A binder at this site on a PqqD family protein from a Gemmatimonadota bacterium faces a mixed chemical problem. Strands present greasy side chains and backbone groups that need hydrogen-bond partners, while neighboring helices and loops place positive and negative charges close together. The binder must cover the nonpolar surface without stranding a polar group. All structures and binding effects described here are computed, and none has been tested by experiment.

The target sequence is: MPGETTYTIPDEVLTAQLEGEAVLLDLQTKRYYRLNATAARIWKGVEDRLEPNQIVSALMEEFTVAQTTAQAETERTLRDLRARGLLT

The starting binder, a nanobody, is: QVQLVESGGGLVQAGDSLRLSCAASGLTISDYIMGWFRQAPGREREFVASIFSSGASLYGTDSVKGRFAISRDNAKNTMYLQMNSLKPEDTAVYYCAAAKDVDDIGEFDYWGQGTQVTVSS

Co-folded model of the target and the binder:
Amino acid sequence: MPGETTYTIPDEVLTAQLEGEAVLLDLQTKRYYRLNATAARIWKGVEDRLEPNQIVSALMEEFTVAQTTAQAETERTLRDLRARGLLT
Amino acid sequence: QVQLVESGGGLVQAGDSLRLSCAASGLTISDYIMGWFRQAPGREREFVASIFSSGASLYGTDSVKGRFAISRDNAKNTMYLQMNSLKPEDTAVYYCAAAKDVDDIGEFDYWGQGTQVTVSS
Repeated sequence: MPGETTYTIPDEVLTAQLEGEAVLLDLQTKRYYRLNATAARIWKGVEDRLEPNQIVSALMEEFTVAQTTAQAETERTLRDLRARGLLT
Repeated sequence: QVQLVESGGGLVQAGDSLRLSCAASGLTISDYIMGWFRQAPGREREFVASIFSSGASLYGTDSVKGRFAISRDNAKNTMYLQMNSLKPEDTAVYYCAAAKDVDDIGEFDYWGQGTQVTVSS
């Protein structure tokens, strides 16, 4: 099976997370981001060291979405976060 | 074109209240995630509170939860931060900021110039 990718949150990225949404503070770049409910849940999964397939399962449990939709959202969001330097 | 202007800061005593205002022009605040951040001397800027386009609120640390309340008046295109039971550790420059509410991840691109809040014991 394909190797599982582990995403890591850099030490300089701080999270203010409350009740389904989040604000990220990147102290290195001095940029600040808002995550909507879906992105915040994916981010929480990374904070909890879940693998991407575990994050997909958590989205399906919390939201009424098909597996293929949850997988696509997870992959897109993780890719976007990494492209912004918020994940390594 | 976009301008965010904070007001309402000042010097107060511990236990006092203040209400900060953020008047916006060049954007419609009900279409944005509006936020308050603060920065004390020698510290990193920190998140205080935000109000989303839905009207839902998010608060930063537990220490500000319950003492601060974010709100907005869409007709005046103005956001507020009501700060009660102020403590010396609330001393900081307070900034308002805005992020577009159209993507899963939105950057706070617009910032005011800040208003000073000083709380003496």

Residues are numbered sequentially along each chain, without an antibody numbering scheme.

In the starting model, the binder's CDR3 loop pairs its backbone with the target's Tyr32, Arg34 and Asn36, and its Ile105 reaches the helix bearing the target's Asp80, Leu81 and Arg84. The binder's framework covers the target's Val23 and Tyr32, while CDR2 lies near the target's Leu18 and Glu21.

## Design 1: L58M and E107T

One would expect the L58M, E107T variant to bind more weakly than the starting design. Before the edits, the binder's Leu58 in CDR2 rests on the target's Leu18 and Ala22, and its Glu107 in CDR3 forms a salt bridge with the target's Arg31. Threonine cannot supply that charge, a plausible cost, but the variant has no reliable pose to check this against.

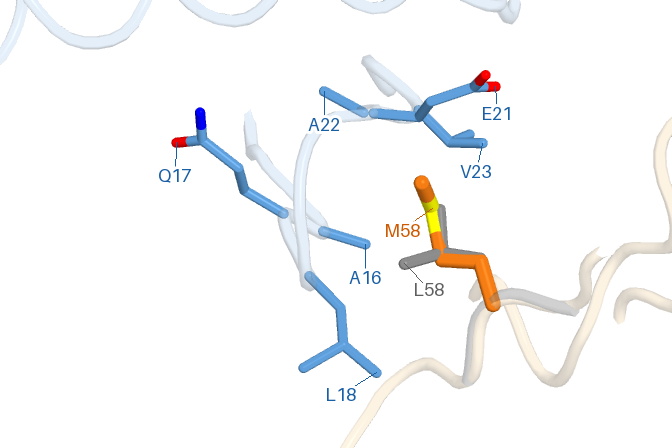
L58M is overlaid on the earlier pose near the target's Leu18 and Ala22, with the old side chain gray, the new one orange and target residues blue. Throughout, dashed lines are the polar contacts of just the one model drawn; the discussion ignores those that don't recur across predictions.

## Design 2: F52L, D104L and F108N

With F52L, D104L and F108N, predicted binding goes down. The binder's Phe52 originally touches the target's Glu21, its Asp104 bonds to the target's Asn36 and Arg76, and its Phe108 covers the target's Val23 and Tyr32 through Arg34. The new placement is uncertain, but giving up both a charged partner and an aromatic cover could explain the decline.

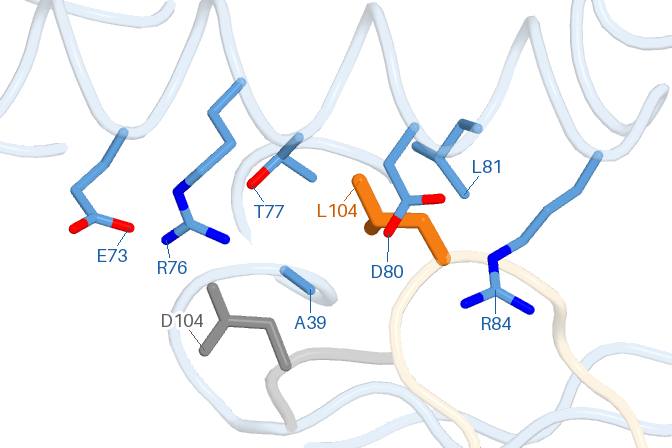
D104L is overlaid on the earlier pose near the target's Glu73 and Arg76.

## Design 3: D101R and D104F

Here D101R and D104F are examined, and modeled binding is greatly diminished. These CDR3 aspartates had paired with the target's Arg34 and Arg76, respectively. Both salt bridges become impossible, and the binder's new arginine may repel the target's Arg34, although no dependable pose emerges.

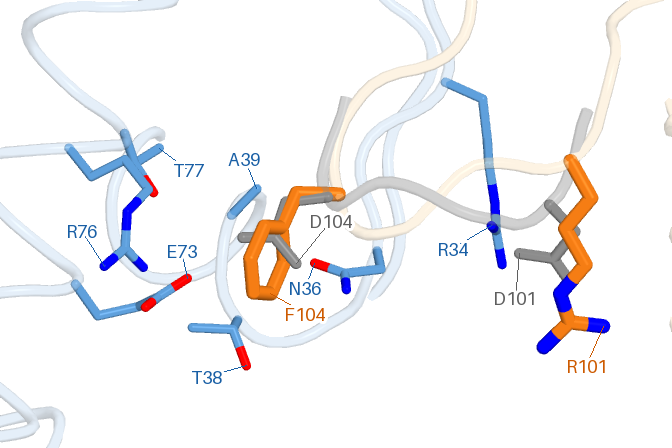
D101R and D104F are shown with the target's Arg34, Asn36 and Arg76.

## Design 4: S53W, L58I and D104N

Under S53W, L58I and D104N, the interface is predicted to weaken. The binder docks differently. Its position 53 in CDR2, formerly without a lasting contact, now lays tryptophan on the target's Leu18, Val23 and Arg34. Its Ile58 moves to the target's Leu14, Ala16 and Leu25, and its Asn104 bonds by backbone to the target's Arg34 instead of Asn36. The new packing apparently does not repay the rearrangement.

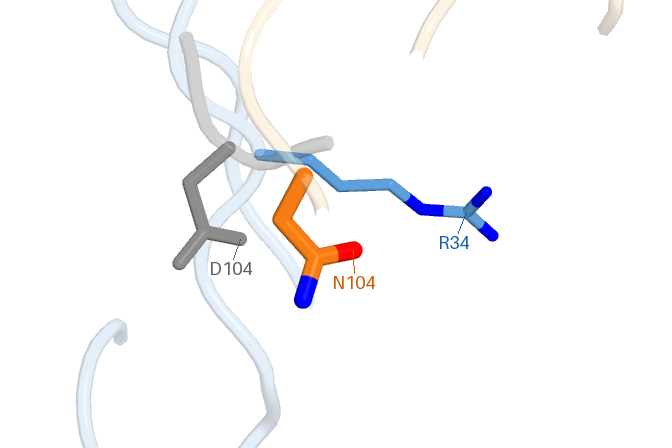
D104N is shown by the target's Arg34, with the old binder overlaid on the new pose.

## Design 5: Y59L and D101S

The Y59L, D101S variant should, by prediction, bind more weakly than the starting design. The binder's Tyr59 in CDR2 only grazes the target's Leu18, whereas its Asp101 pairs with the target's Arg34. Losing that charge is the likelier cause, though the new pose is unresolved and the edits are not separated.

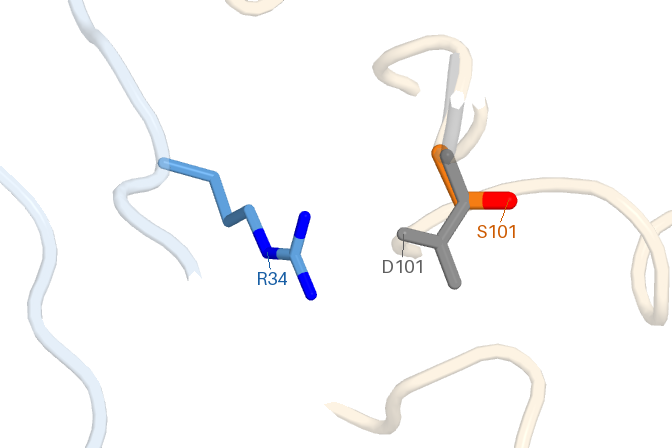
D101S is overlaid on the earlier pose beside the target's Arg34.

## Design 6: F52I, Y59D and G106S

With F52I, Y59D and G106S, predicted binding rises sharply. The binder's Ile52 gives up phenylalanine's packing on the target's Glu21 and just brushes Arg34. Its Asp59 remains marginal to the target's Leu18, and its Ser106 in CDR3 keeps glycine's backbone bond to the target's Arg34.

Elsewhere, the binder's Phe47 gains the target's Leu18 and its Leu58 gains the target's Glu21, while its Asp103 loses a hydrogen bond to the target's Arg34. Smaller CDR2 side chains may let this face settle better, but the contacts do not readily explain so large a gain. All three edits are carried forward into the best design so far.

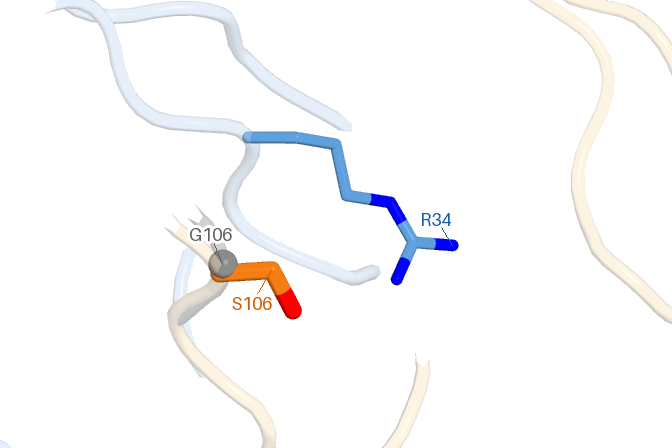
G106S is shown beside the target's Arg34.

## Design 7: L58I and S106T

L58I and S106T together diminish modeled binding. The binder's position 58 still meets the target's Leu18 and Glu21, and its position 106 still bonds to the target's Arg34. The contacts offer no explanation, though both new side chains branch next to the backbone and may fit less comfortably.

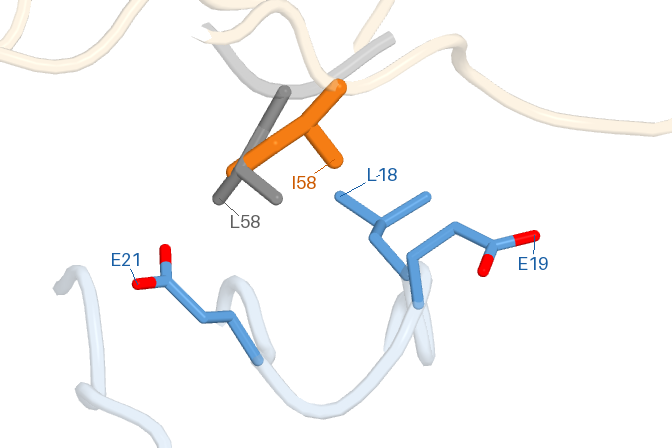
L58I is shown with the target's Leu18, Glu19 and Glu21.

## Design 8: D104K and I105V

Under D104K and I105V, the predicted interface is about as strong as before. The binder's Asp104 sat near the target's like-charged Glu73. Lysine makes a salt bridge there, packs on the target's Thr38 and Ala39 and keeps the backbone bond to Asn36, but it loses the other hydrogen bond to Asn36 and approaches the positive Arg76. The binder's shorter Val105 no longer reaches the target's Asp80. Gains and losses may cancel, and neither edit is kept.

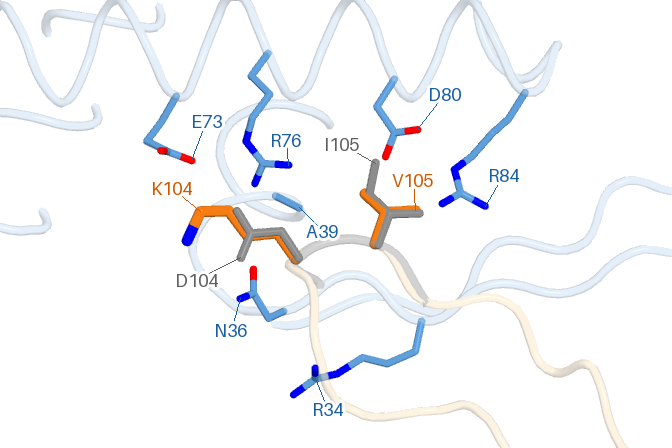
D104K and I105V are shown with the target's Asn36, Glu73, Arg76 and Asp80.

## Design 9: I52F, L58M and V102I

One would expect I52F, L58M and V102I to loosen binding relative to the best design so far. The binder's restored Phe52 packs on the target's Glu21 and Arg34, and its Met58 keeps leucine's partners. Its position 102 in CDR3 makes no lasting contact either way. Added contact evidently need not mean a better fit, and the cause remains unclear.

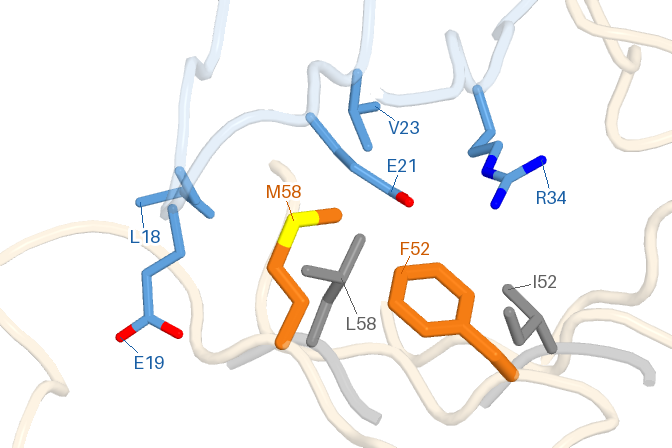
I52F and L58M are shown with the target's Leu18, Glu21 and Arg34.

## Design 10: L58E and S106D

With L58E and S106D, predicted binding goes up. The binder's Glu58 keeps leucine's contact with the target's Leu18, trades Glu21 for Glu19, and hydrogen-bonds to the Glu19 backbone. Glutamate seems suited to this loop because its stem can pack while its tip accepts a hydrogen bond. The binder's Asp106 retains the backbone bond to the target's Arg34, with no new salt bridge evident. Either edit may contribute, and both join the best design so far.

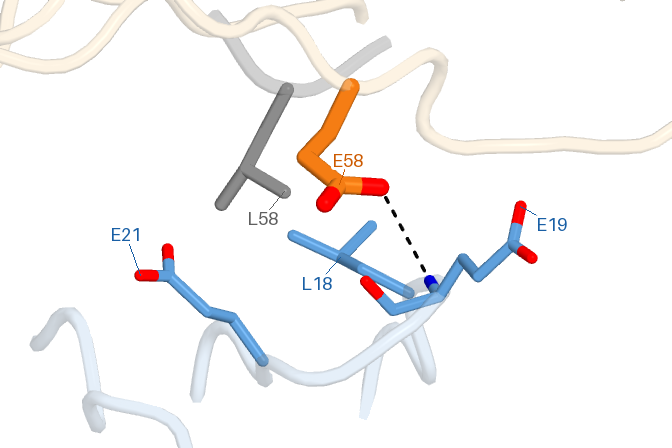
L58E is shown with the target's Leu18, Glu19 and Glu21.

## Design 11: I33W, E58W and E107W

Here I33W, E58W and E107W are examined, and computed binding is greatly diminished. In the binder's CDR1, Ile33 packed on the target's Arg34, and tryptophan adds Leu18, Val23 and a hydrogen bond to Glu21. However, the binder's Trp58 loses the bond to the target's Glu19, and its Trp107 still lies on the target's Arg31 and Tyr33 but without a salt bridge. Bulk appears a poor substitute for these polar pairings.

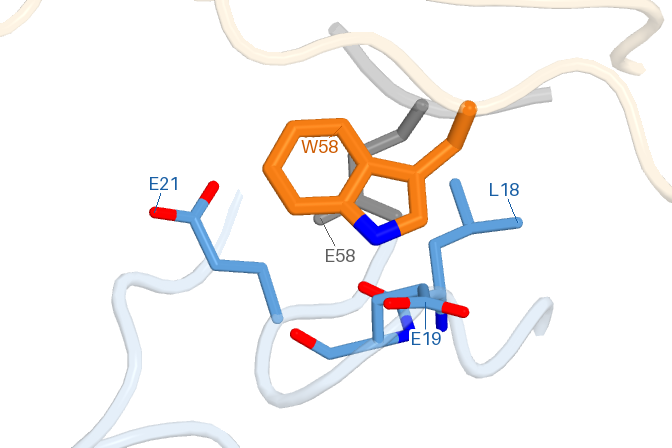
E58W is shown with the target's Leu18, Glu19 and Glu21.

## Design 12: I52L, D106Y and F108I

Under I52L, D106Y and F108I, the interface is predicted to become much weaker. The binder's Ile52 had only fringe contacts, but its Asp106 and Phe108 paired by backbone with the target's Arg34 and Tyr32. Adding a ring at one place and removing one at the other may disturb that pairing, though the variant cannot be placed with confidence.

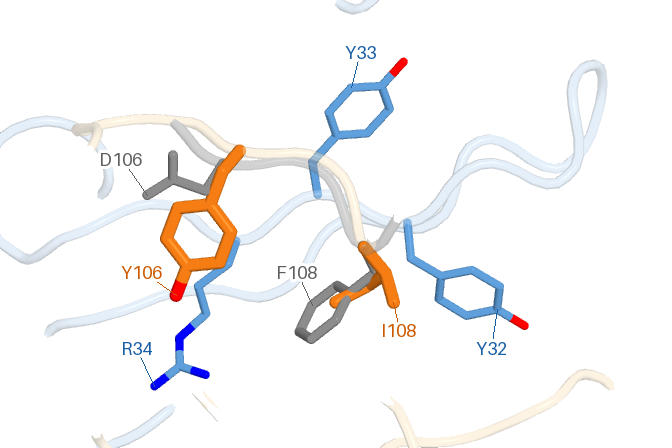
D106Y and F108I are shown with the target's Tyr32, Tyr33 and Arg34.

## Design 13: I33V and E107D

One would expect the I33V, E107D variant to bind far more weakly than the best design so far. Each edit shortens a binder side chain by one carbon, where Ile33 reached the target's Arg34 and Glu107 its Arg31. No trustworthy pose results. Since the charge is unchanged, reach may be what matters.

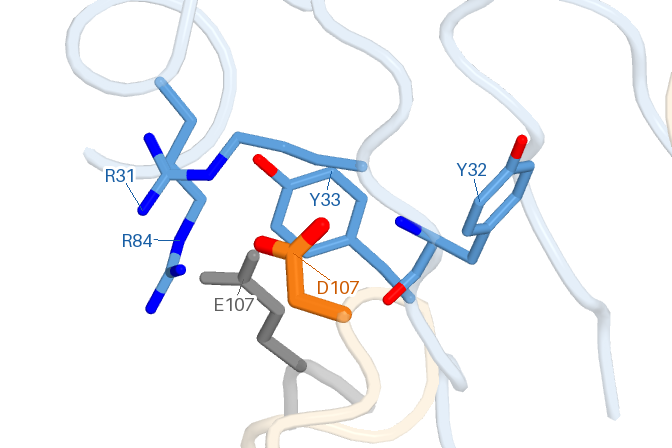
E107D is overlaid on the earlier pose near the target's Arg31 and Tyr33.

## Design 14: E58I and I105V

With E58I and I105V, predicted binding falls. The binder's Ile58 packs on the target's Leu18 and Glu21 but cannot replace the hydrogen bond to Glu19. Its Val105 again loses the target's Asp80 while keeping Tyr33, Leu35, Leu81 and Arg84. Valine was tolerated alongside D104K, which points tentatively to position 58, although lysine may have masked a cost.

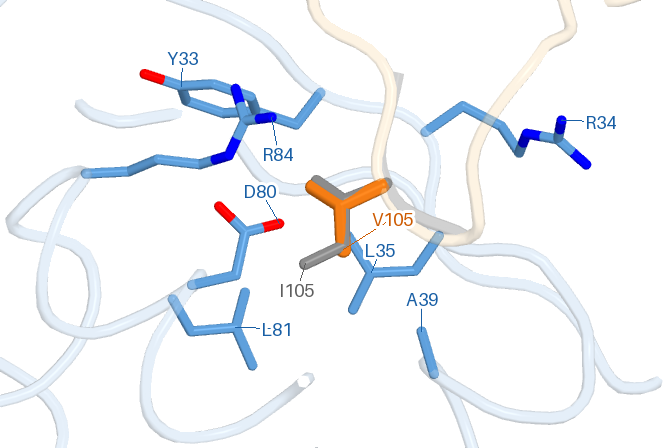
I105V is shown with the target's Leu35, Asp80, Leu81 and Arg84.

## Design 15: D106I and F108I

D106I and F108I greatly diminish modeled binding. Both binder positions had backbone bonds to the target's strand, at Arg34 and Tyr32, and the new pose is indeterminate. Isoleucine retains those backbone groups, so side-chain shape or lost charge is the likelier problem. It cannot reproduce phenylalanine's flat face, for example.

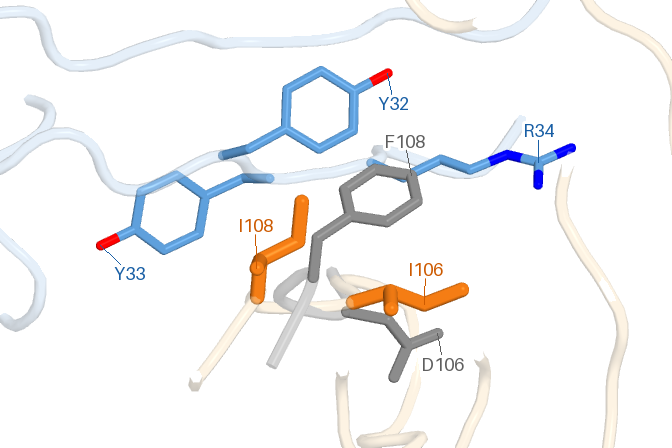
D106I and F108I are shown with the target's Tyr32, Tyr33 and Arg34.

## Design 16: I52F, E58M and D59Y

Under I52F, E58M and D59Y, the computed interface becomes much weaker. The binder's Phe52 packs on the target's Glu21 and Arg34, its Tyr59 merely skims the target's Leu18, and its Met58 forfeits the bond to the target's Glu19. The binder's Asp103 also regains its bond to the target's Arg34. Restoring these aromatics may undo the fit reached in design 6, but their effect is entangled with the loss of glutamate.

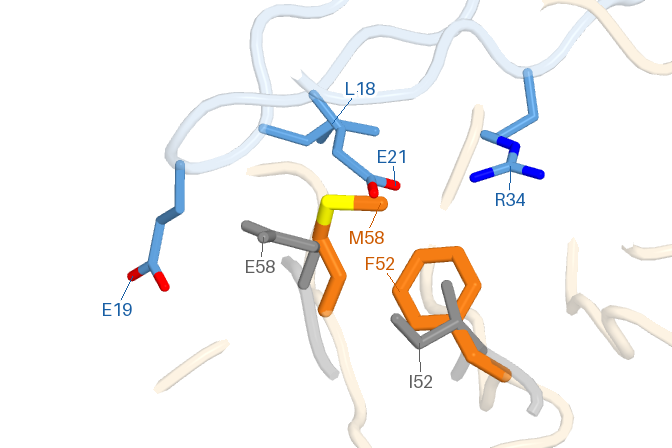
I52F and E58M are shown with the target's Leu18, Glu19, Glu21 and Arg34.

## Design 17: E107D and F108G

The E107D, F108G variant is expected to bind far more weakly than the best design so far. The binder's acid facing the target's Arg31 is shortened, and its ring on the target's Tyr32 through Arg34 disappears. Glycine may also loosen the paired backbone, though there is no credible pose to confirm this.

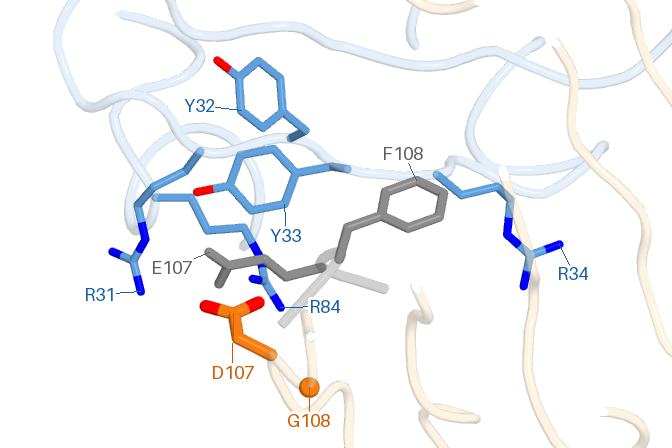
E107D and F108G are overlaid on the earlier pose near the target's Arg31, Tyr32 and Arg34.

## Design 18: I33L, E58G and F108L

With I33L, E58G and F108L, predicted binding drops steeply. The binder's Leu33 adds the target's Val23 to its Arg34 contact, but its Gly58 loses the target's Glu19 and scarcely meets Leu18. Its Leu108 keeps the backbone bond to the target's Tyr32 yet misses Arg34. The binder's Phe37 and Phe47 leave the target's Val23, and its Glu44 leaves the target's Leu27. New packing by the binder's Phe47 and Ile52 apparently fails to compensate.

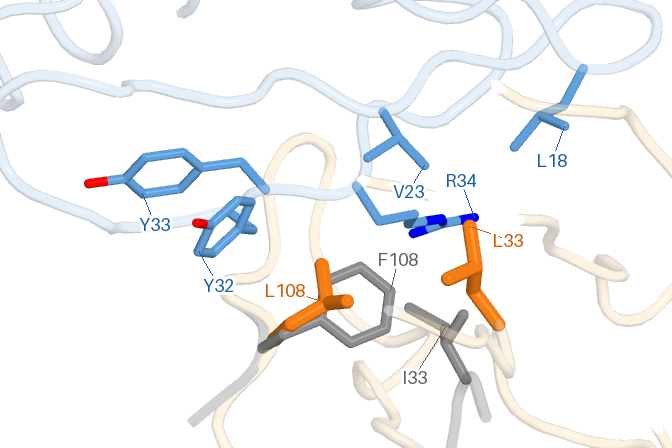
I33L and F108L are shown with the target's Val23, Tyr32 and Arg34.

## The final design and its target

Design 10 is the best overall, carrying F52I, L58E, Y59D and G106D relative to the start. It is predicted to bind far better, with a confidently modeled interface.

Its sequence is: QVQLVESGGGLVQAGDSLRLSCAASGLTISDYIMGWFRQAPGREREFVASIISSGASEDGTDSVKGRFAISRDNAKNTMYLQMNSLKPEDTAVYYCAAAKDVDDIDEFDYWGQGTQVTVSS

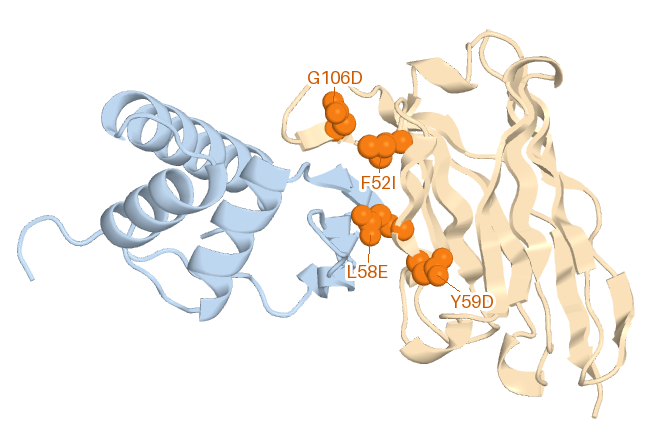
The final complex shows the target in pale blue, the binder in pale orange and side chains that differ from the start as orange spheres.

The predictions favor a CDR3 whose backbone at 104, 106 and 108 pairs with the target's Asn36, Arg34 and Tyr32. They favor an aromatic at binder position 108, an aliphatic side chain at 105 against the target's Leu35 and Leu81, and isoleucine at 33 against its Arg34. The binder's Asp101 and full-length Glu107 answer the target's Arg34 and Arg31. Glycine, serine and aspartate all serve at binder position 106, and lysine is tolerated at 104, at least beside Val105.

In CDR2, the predictions favor Ile52 and Asp59 over the original aromatics, with Glu58 bonding to the target's loop backbone. The binder's unedited framework supplies Phe37, Phe47, Arg45 and Trp111 for packing, and Glu44 for the target's Lys30.

The changes to avoid appear to be removing or shortening the acids that pair with arginines, replacing the binder's Phe108, and adding bulk at the expense of polar bonds. Because every design combines edits, these preferences remain inferences about individual positions.